# Shaping a minibinder against a MerR family regulator

An arginine projects from a helix in the middle of this binding site, with a phenylalanine beside it and more basic side chains all around. The target is a MerR family transcriptional regulator from Actinomycetes, and the binder is a 76-residue helical miniprotein. Every structure and binding effect here is predicted by computation, and none is measured.

The target sequence is: MNEGSLDIAEVARRSGLAPSALRFYEKKELITSAGRNGLRRTYRPDVLERLELITCARGAGFSIAEISRFLVARPGDPDLRVRMAARARALDEQIGRLSRLRDSLRHAAVCDHEPIVECPDFKQAIGNEPAGREDGHRGPVHTAGADVMARPNGSRSNPVNLGGQS

The starting binder is: SEEEEAEELDLLLDILEEEPEFFEGYEDLEFEELEEAFKLLEKYGKMFVKYLRDNGITVTKEEVKDAFLAFVEKNQ

This is the structural model for those sequences.
């Protein structure tokens, strides 16, 4: 066994990714095969660390194109620094939205109002701030995202949904 | 065997992805949708290989794409 290569099935098992995902990432030049053993692609073992990076970056919301650029960027690349900072700010905004949703759910779980939609804190969380001048306070942070959480399910066994992706 | 199934699936996917459009649109999918698309591709690929083997069917490289797509449509 050449310790410098793993076949695609072994990489898939160890990374938790489907073999077709590995083929796709190779097609997009995010990973590179080391060669073939017969018909089967082989990879260097360090591909596993590359795949962890790719998976993490995809989970953080980077596009395939952005990841491709990051994989070849040199340290200190100004464009890379700008994009990383922008993504971190976007994540901060997402964390804020999720925190408000979490707080709204916690409140709904213990709220004495019946129905919950009559709760003042809940109405404020799902509505817009009353007047344009809010005190910007943090304590009772609630979000209007509760309806999104009620979507049928997150498992997308459905085919591609081409509507409005941007 | 499981190794033979994996090799046959690997060969199938190699042939299919030679088409430049095979993964068209995949980069536009959300992360979870992309993962599901890969799972479905693996599922139908395995079913197709088994179908060919169980029925003694041989397809040429030129036939495999259309045969696979027809198989997927029939089995959705």
């Amino acid at each position: 066994m050449n310790e410098g290569s793993l076949d695609i099935a072994e990489v898939a098992r160890r990374s938790g990714l489907a073999p077709s995902a590995l083929r796709f990432y190779e097609k997009k030049e995010l990973i590179t095969s080391a060669g073939r053993n017969g018909l089967r692609r082989t990879y260097r073992p360090d591909v596993l660390e590359r795949l962890e990076l790719i998976t993490c970056a995809r989970g953080a919301g980077f596009s395939i194109a952005e990841i491709s650029r990051f994989l070849v960027a040199r340290p200190g690349d100004p464009d890379l620094r700008v994009r990383m900072a922008a993504r971190a700010r976007a994540l901060d905004e997402q964390i804020g939205r999720l925190s408000r949703l979490r707080d709204s759910l916690r409140h709904a779980a213990v709220c004495d109002h019946e129905p919950i939609v009559e709760c003042p804190d809940f109405k404020q969380a799902i509505g817009n701030e009353p007047a344009g001048r809010e005190d910007g306070h943090r304590g009772p942070v609630h979000t209007a995202g509760a309806d999104v959480m009620a979507r049928p399910n997150g498992s997308r066994s459905n085919p591609v949904n081409l509507g409005g992706q941007s | 065997s499981e190794e033979e199934e994996a090799e046959e699936l690997d060969l199938l996917l190699d042939i299919l992805e030679e088409e430049p459009e095979f993964f068209e649109g995949y980069e536009d999918l959300e992360f979870e949708e992309l993962e599901e698309a890969f799972k479905l591709l693996e599922k139908y690929g395995k079913m197709f290989v088994k179908y060919l083997r169980d029925n003694g069917i041989t397809v040429t490289k030129e036939e495999v794409k259309d045969a696979f797509l027809a198989f997927v449509e029939k089995n959705q």

Each design mutates the baseline, meaning the best binder so far, and is compared with it.

## The rim around the target's K28 and R58

The binder's loop residue E27 forms a salt bridge with the target's K28 and rests against its I64. Does E27->I damage binding in the model? It does; predicted binding suffers, and the baseline stays. No reliable binding arrangement emerges. Isoleucine cannot pair with lysine, so the lost charge is a plausible cause.

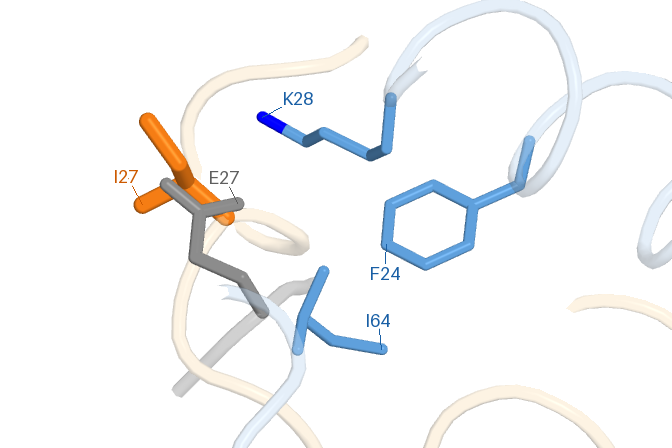
E27->I overlaid on the earlier pose near target F24, K28 and I64, with the old side chain gray, the new one orange and target residues blue. The close-ups each come from a single predicted structure, whose polar contacts are dashed; the text counts only contacts that most of the models share.

L34, in the binder's second helix, only grazes the target's F24 and R58. Is L34->Q expected to enhance or reduce affinity? It is expected to enhance it, and Q34 joins the baseline. The binder adjusts its position, and the glutamine hydrogen-bonds to R58. An amide probably suits this charged neighbor better than a loosely placed hydrocarbon.

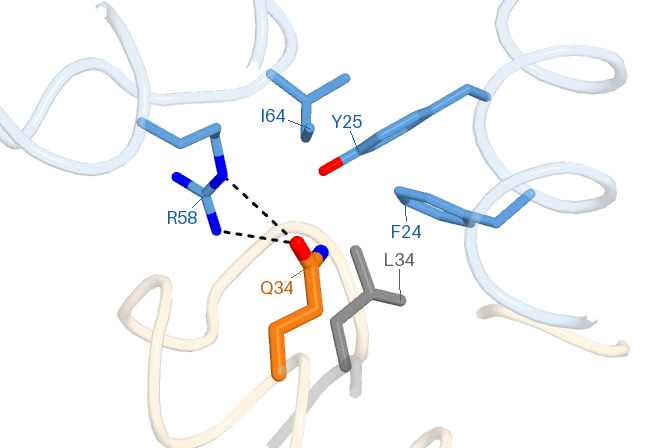
L34->Q beside target F24, Y25, R58 and I64.

## The target helix carrying S20 and R23

The binder's F38, also in helix 2, lies against the target's S20, A21 and F24, with a backbone hydrogen bond to S20. Is the F38->Y design predicted to bind more weakly or more strongly? More weakly, the prediction says, so F38 stays. The tyrosine sits against target R23, F24 and K27 instead, and binder D10 loses its salt bridge to target R40. The added hydroxyl may not fit the original seat.

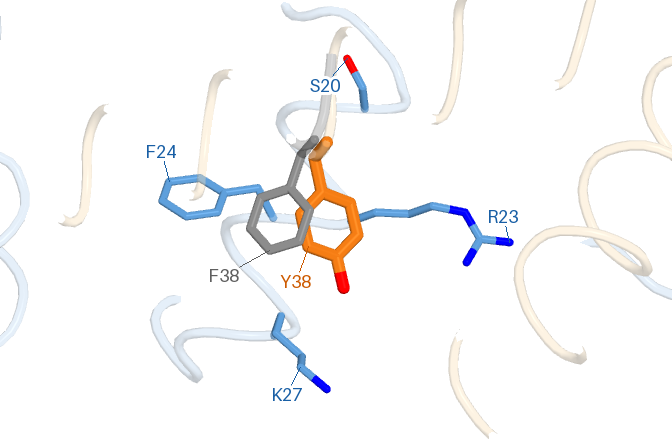
F38->Y with target S20, R23, F24 and K27, the old binder overlaid on the new pose.

In helix 1, the binder's L13 leans on the target's R23. Is it true that L13->F is predicted to favor binding? It is true in the model, and F13 is carried forward. The ring still meets R23, and a flat aromatic face may suit arginine better. Nearby bonds rearrange too: binder E42 gains a salt bridge to R23, binder D10 and D14 each lose a bond to it, and binder E17 loses its bridge to target R41.

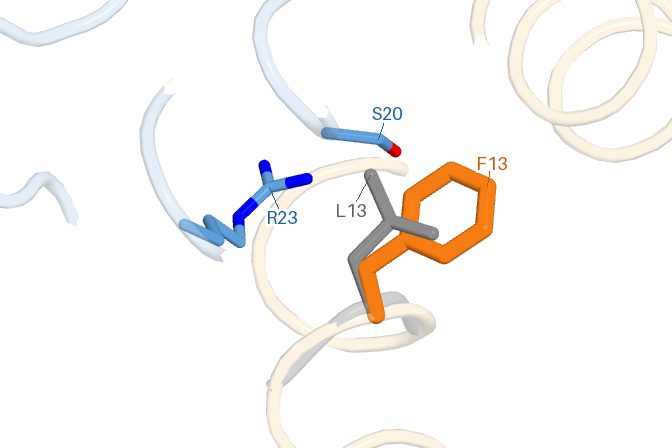
L13->F with target S20 and R23, the old binder overlaid on the new pose.

The binder's E42 touches target P19, hydrogen-bonds to the backbone and side chain of S20, and pairs with R23. Its E73, in helix 3, has no lasting target contact. Does E42->D/E73->K harm computed binding? It doesn't; predicted binding improves, and both mutations enter the baseline. D42 keeps the P19 and S20 contacts but gives up R23, K73 makes no lasting contact, and binder E17 regains target R41. The shorter acid may fit S20 more neatly, but neither mutation can be credited alone.

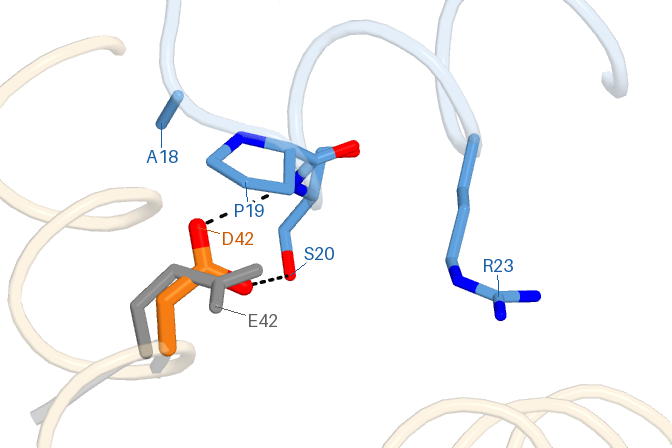
E42->D beside target A18, P19, S20 and R23.

## The binder's first loop and its approach

The binder's loop residue F22 has no consistent contact with the target. Should F22->L raise or lower predicted affinity? It is expected to lower it sharply, and F22 is retained. The model finds no dependable placement for the binder. Target contacts don't explain this, though the ring may support the loop's shape.

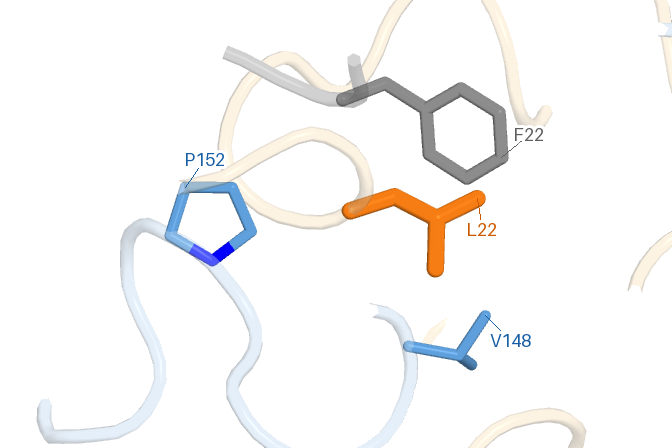
F22->L overlaid on the earlier pose near target V148 and P152.

Late in helix 1, the binder's E17 forms a salt bridge with target R41 and a backbone hydrogen bond with target K27. Would E17->Q weaken or strengthen modelled binding? Probably neither; the predictions are roughly equal, and the baseline keeps E17. Glutamine preserves the K27 bond and lies against target R23 in place of the R41 bridge, suggesting that this charge is dispensable.

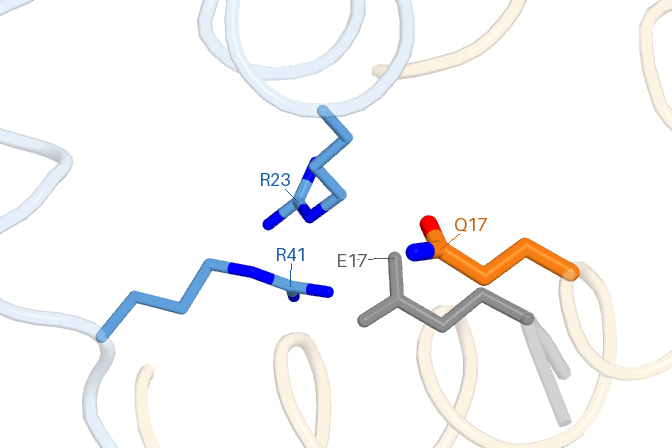
E17->Q beside target R23 and R41.

The binder's E21 sits in the loop without steadily touching the target. True or false: is E21->H expected to favor binding? False; it is predicted to disfavor binding strongly, and is dropped. Histidine makes no steady contact either, but the binder moves. Its A6 leaves target R40, while its E17 and L29 lose backbone hydrogen bonds to target K27 and R58. The effect appears indirect, perhaps through loop shape or charge.

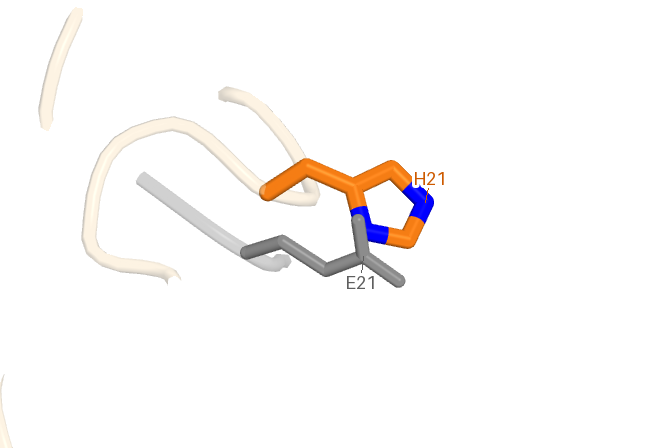
E21->H, the old binder overlaid on the new pose, with no target residue near enough to draw.

Further along the loop, the binder's F23 nestles against the target's R23, F24 and K27. Does F23->Y impair binding in the model? It doesn't; predicted binding holds steady, and the baseline is unchanged. Tyrosine keeps F24 and K27 while slipping away from R23. The ring the two residues share likely does the useful work.

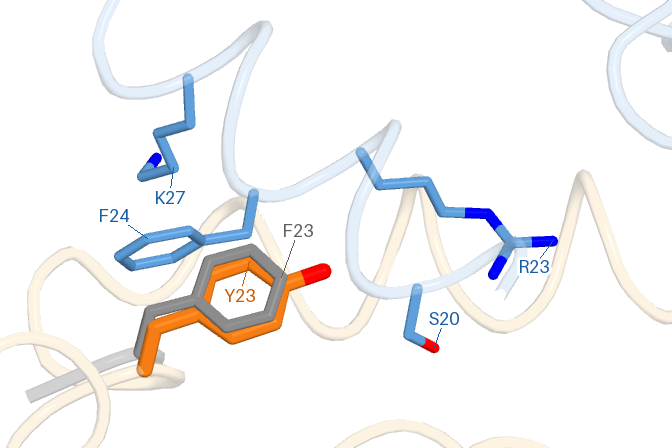
F23->Y with target S20, R23, F24 and K27, the old binder overlaid on the new pose.

The binder's A6, early in helix 1, touches target R40, and its F23 still meets target R23, F24 and K27. Is A6->E/F23->Y expected to enhance or reduce affinity? Neither is expected, and the pair is not adopted. E6 adds a salt bridge to R40, while Y23 retains only F24. The gain and losses may cancel, or an exposed salt bridge may simply be worth little.

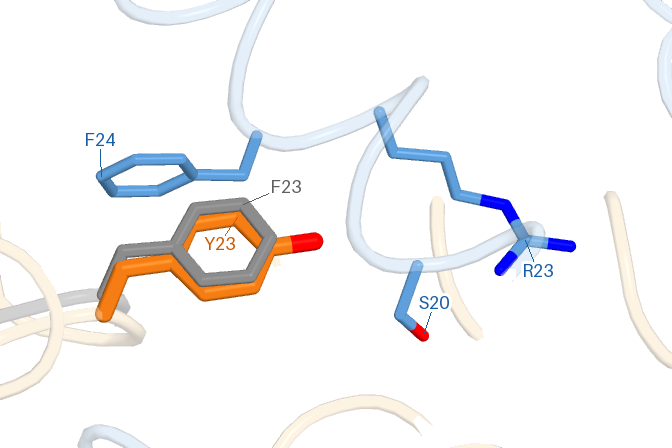
F23->Y in the double mutant with target S20, R23 and F24, the old binder overlaid on the new pose.

## The flanks of the binder's first two helices

In helix 2, the binder's L40 just brushes the target's G145. Is the L40->N design predicted to bind more weakly or more strongly? Most likely neither; the predictions are about level, so L40 remains. Asparagine has no persistent target contact, and the leucine's glancing touch apparently contributes little.

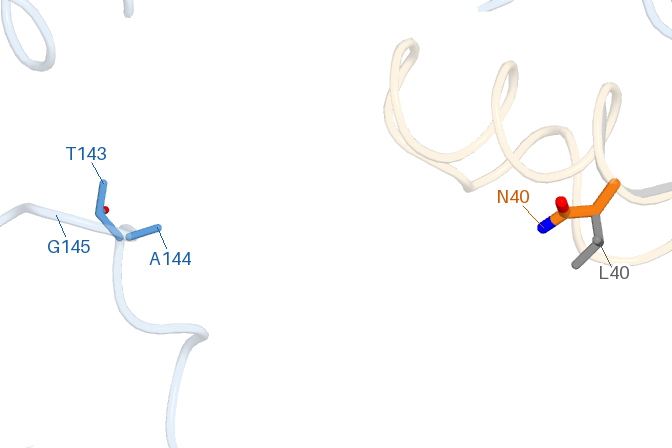
L40->N near target T143, A144 and G145.

The binder's E18, at the end of helix 1, makes no regular target contact. Is it true that E18->K is expected to favor binding? No; predicted binding is essentially unaffected, and the baseline stands. Lysine also stays clear of the target. Binder E19 gains a backbone hydrogen bond to target K27, and binder E7 loses touch with target R40. The charge reversal is probably tolerated because it lies outside the interface.

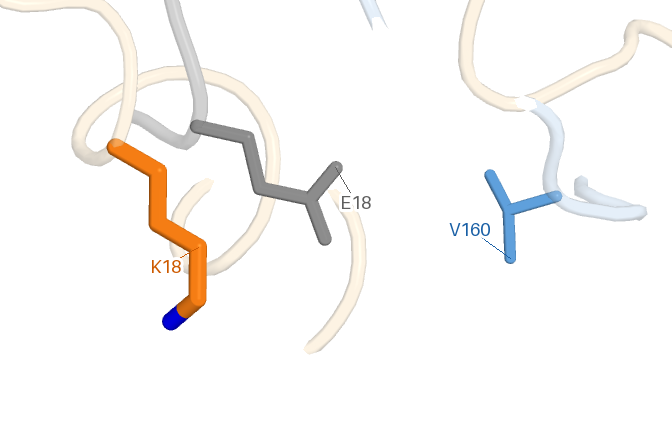
E18->K near target V160.

The binder's A6 rests on target R40, and its E30, just before helix 2, skims target R58. Does A6->E/E30->P damage computed binding? It does; predicted binding suffers badly, and both mutations are discarded. No trustworthy complex emerges. Since E6 is tolerated alongside Y23, suspicion falls on proline, which could distort the backbone near R58, although it is not tested alone.

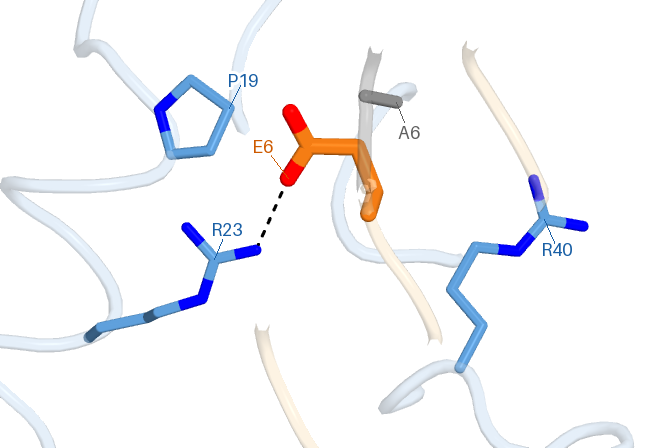
A6->E in the double mutant near target P19, R23 and R40.

In helix 1, the binder's E7 lies against target L39 and R40, while its E18 has no steady partner. Should E7->H/E18->L raise or lower predicted affinity? A steep fall is expected, so the baseline holds. The binder docks differently, with H7 touching and hydrogen-bonding to target D7 and R40, and L18 still without a partner. Removing acids may weaken attraction to this basic site, but the two effects cannot be separated.

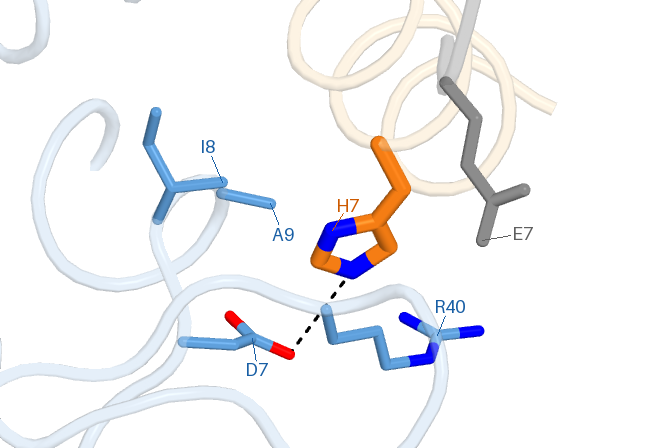
E7->H in the double mutant with target D7, I8, A9 and R40, the old binder overlaid on the new pose.

## Contacts with the target's V160 and T55

The binder's K61, in helix 3, touches V160 in a target loop. Would K61->Q make modelled binding weaker or stronger? Much weaker, according to the prediction, and K61 stays. Glutamine has no stable target contact, and the binder takes up another orientation. Losing the V160 contact hardly explains so large an effect.

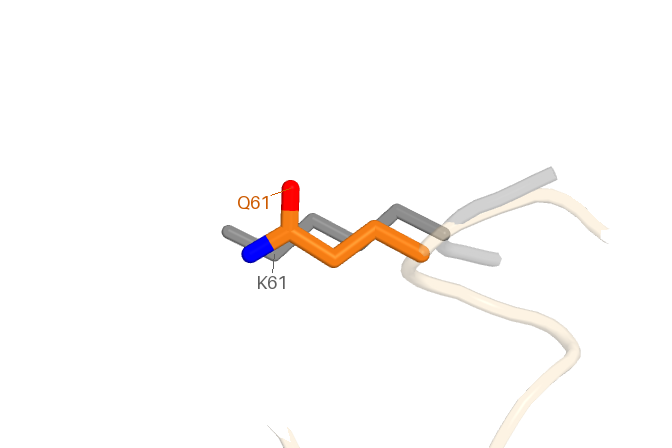
K61->Q, the old binder overlaid on the new pose, with no target residue near enough to draw.

At the start of helix 2, the binder's F31 presses against target T55 and R58. True or false: is F31->E predicted to favor binding? False; the model strongly disfavors it, and F31 is kept. The binder settles in a different arrangement, where E31 touches target S63 and I64 and hydrogen-bonds to the backbone of I64 and A65. Although an acid might seem a natural partner for R58, this spot seems to need a broad nonpolar surface.

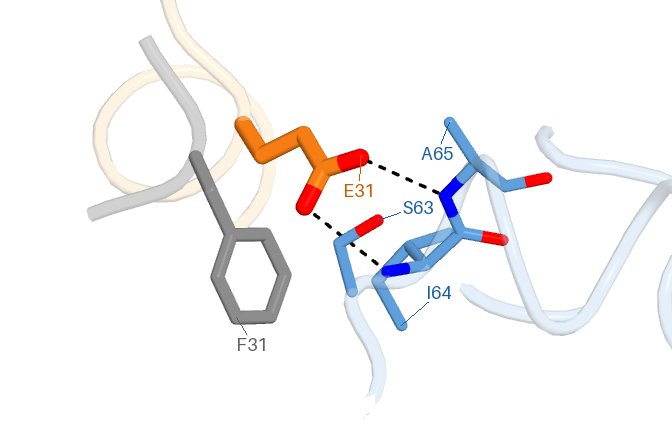
F31->E with target S63, I64 and A65, the old binder overlaid on the new pose.

## The interface as a whole

The best design carries L13->F/L34->Q/E42->D/E73->K. It is predicted to bind far better than the starting binder, with a confidently modelled interface.

Its sequence is: SEEEEAEELDLLFDILEEEPEFFEGYEDLEFEEQEEAFKLLDKYGKMFVKYLRDNGITVTKEEVKDAFLAFVKKNQ

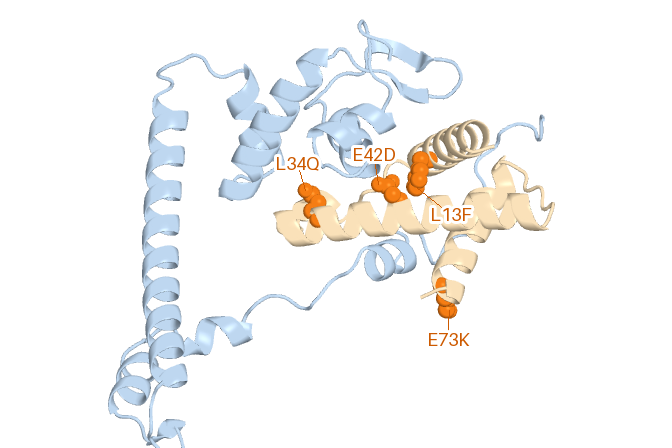
The final complex, with the target pale blue, the binder pale orange and side chains that differ from the start as orange spheres.

The predictions favor aromatic rings on the target's helices: binder F13 against R23, F38 against S20, A21 and F24, and F31 against T55 and R58. Binder position 23, which meets the target's F24, accepts phenylalanine or tyrosine.

Around these rings, they favor polar partners. Binder E27 pairs with target K28, Q34 hydrogen-bonds to R58, and D42, introduced together with K73, holds S20. The binder's D10 and D14, never mutated here, pair with the target's arginines. Binder positions 17, 18 and 40 tolerate the substitutions tried.

The predictions argue against tyrosine at binder position 38, isoleucine at 27 and an acid at 31, and against the pairs A6->E/E30->P and E7->H/E18->L. They also favor leaving the binder's E21, F22 and K61 in place, even though these touch the target little or not at all.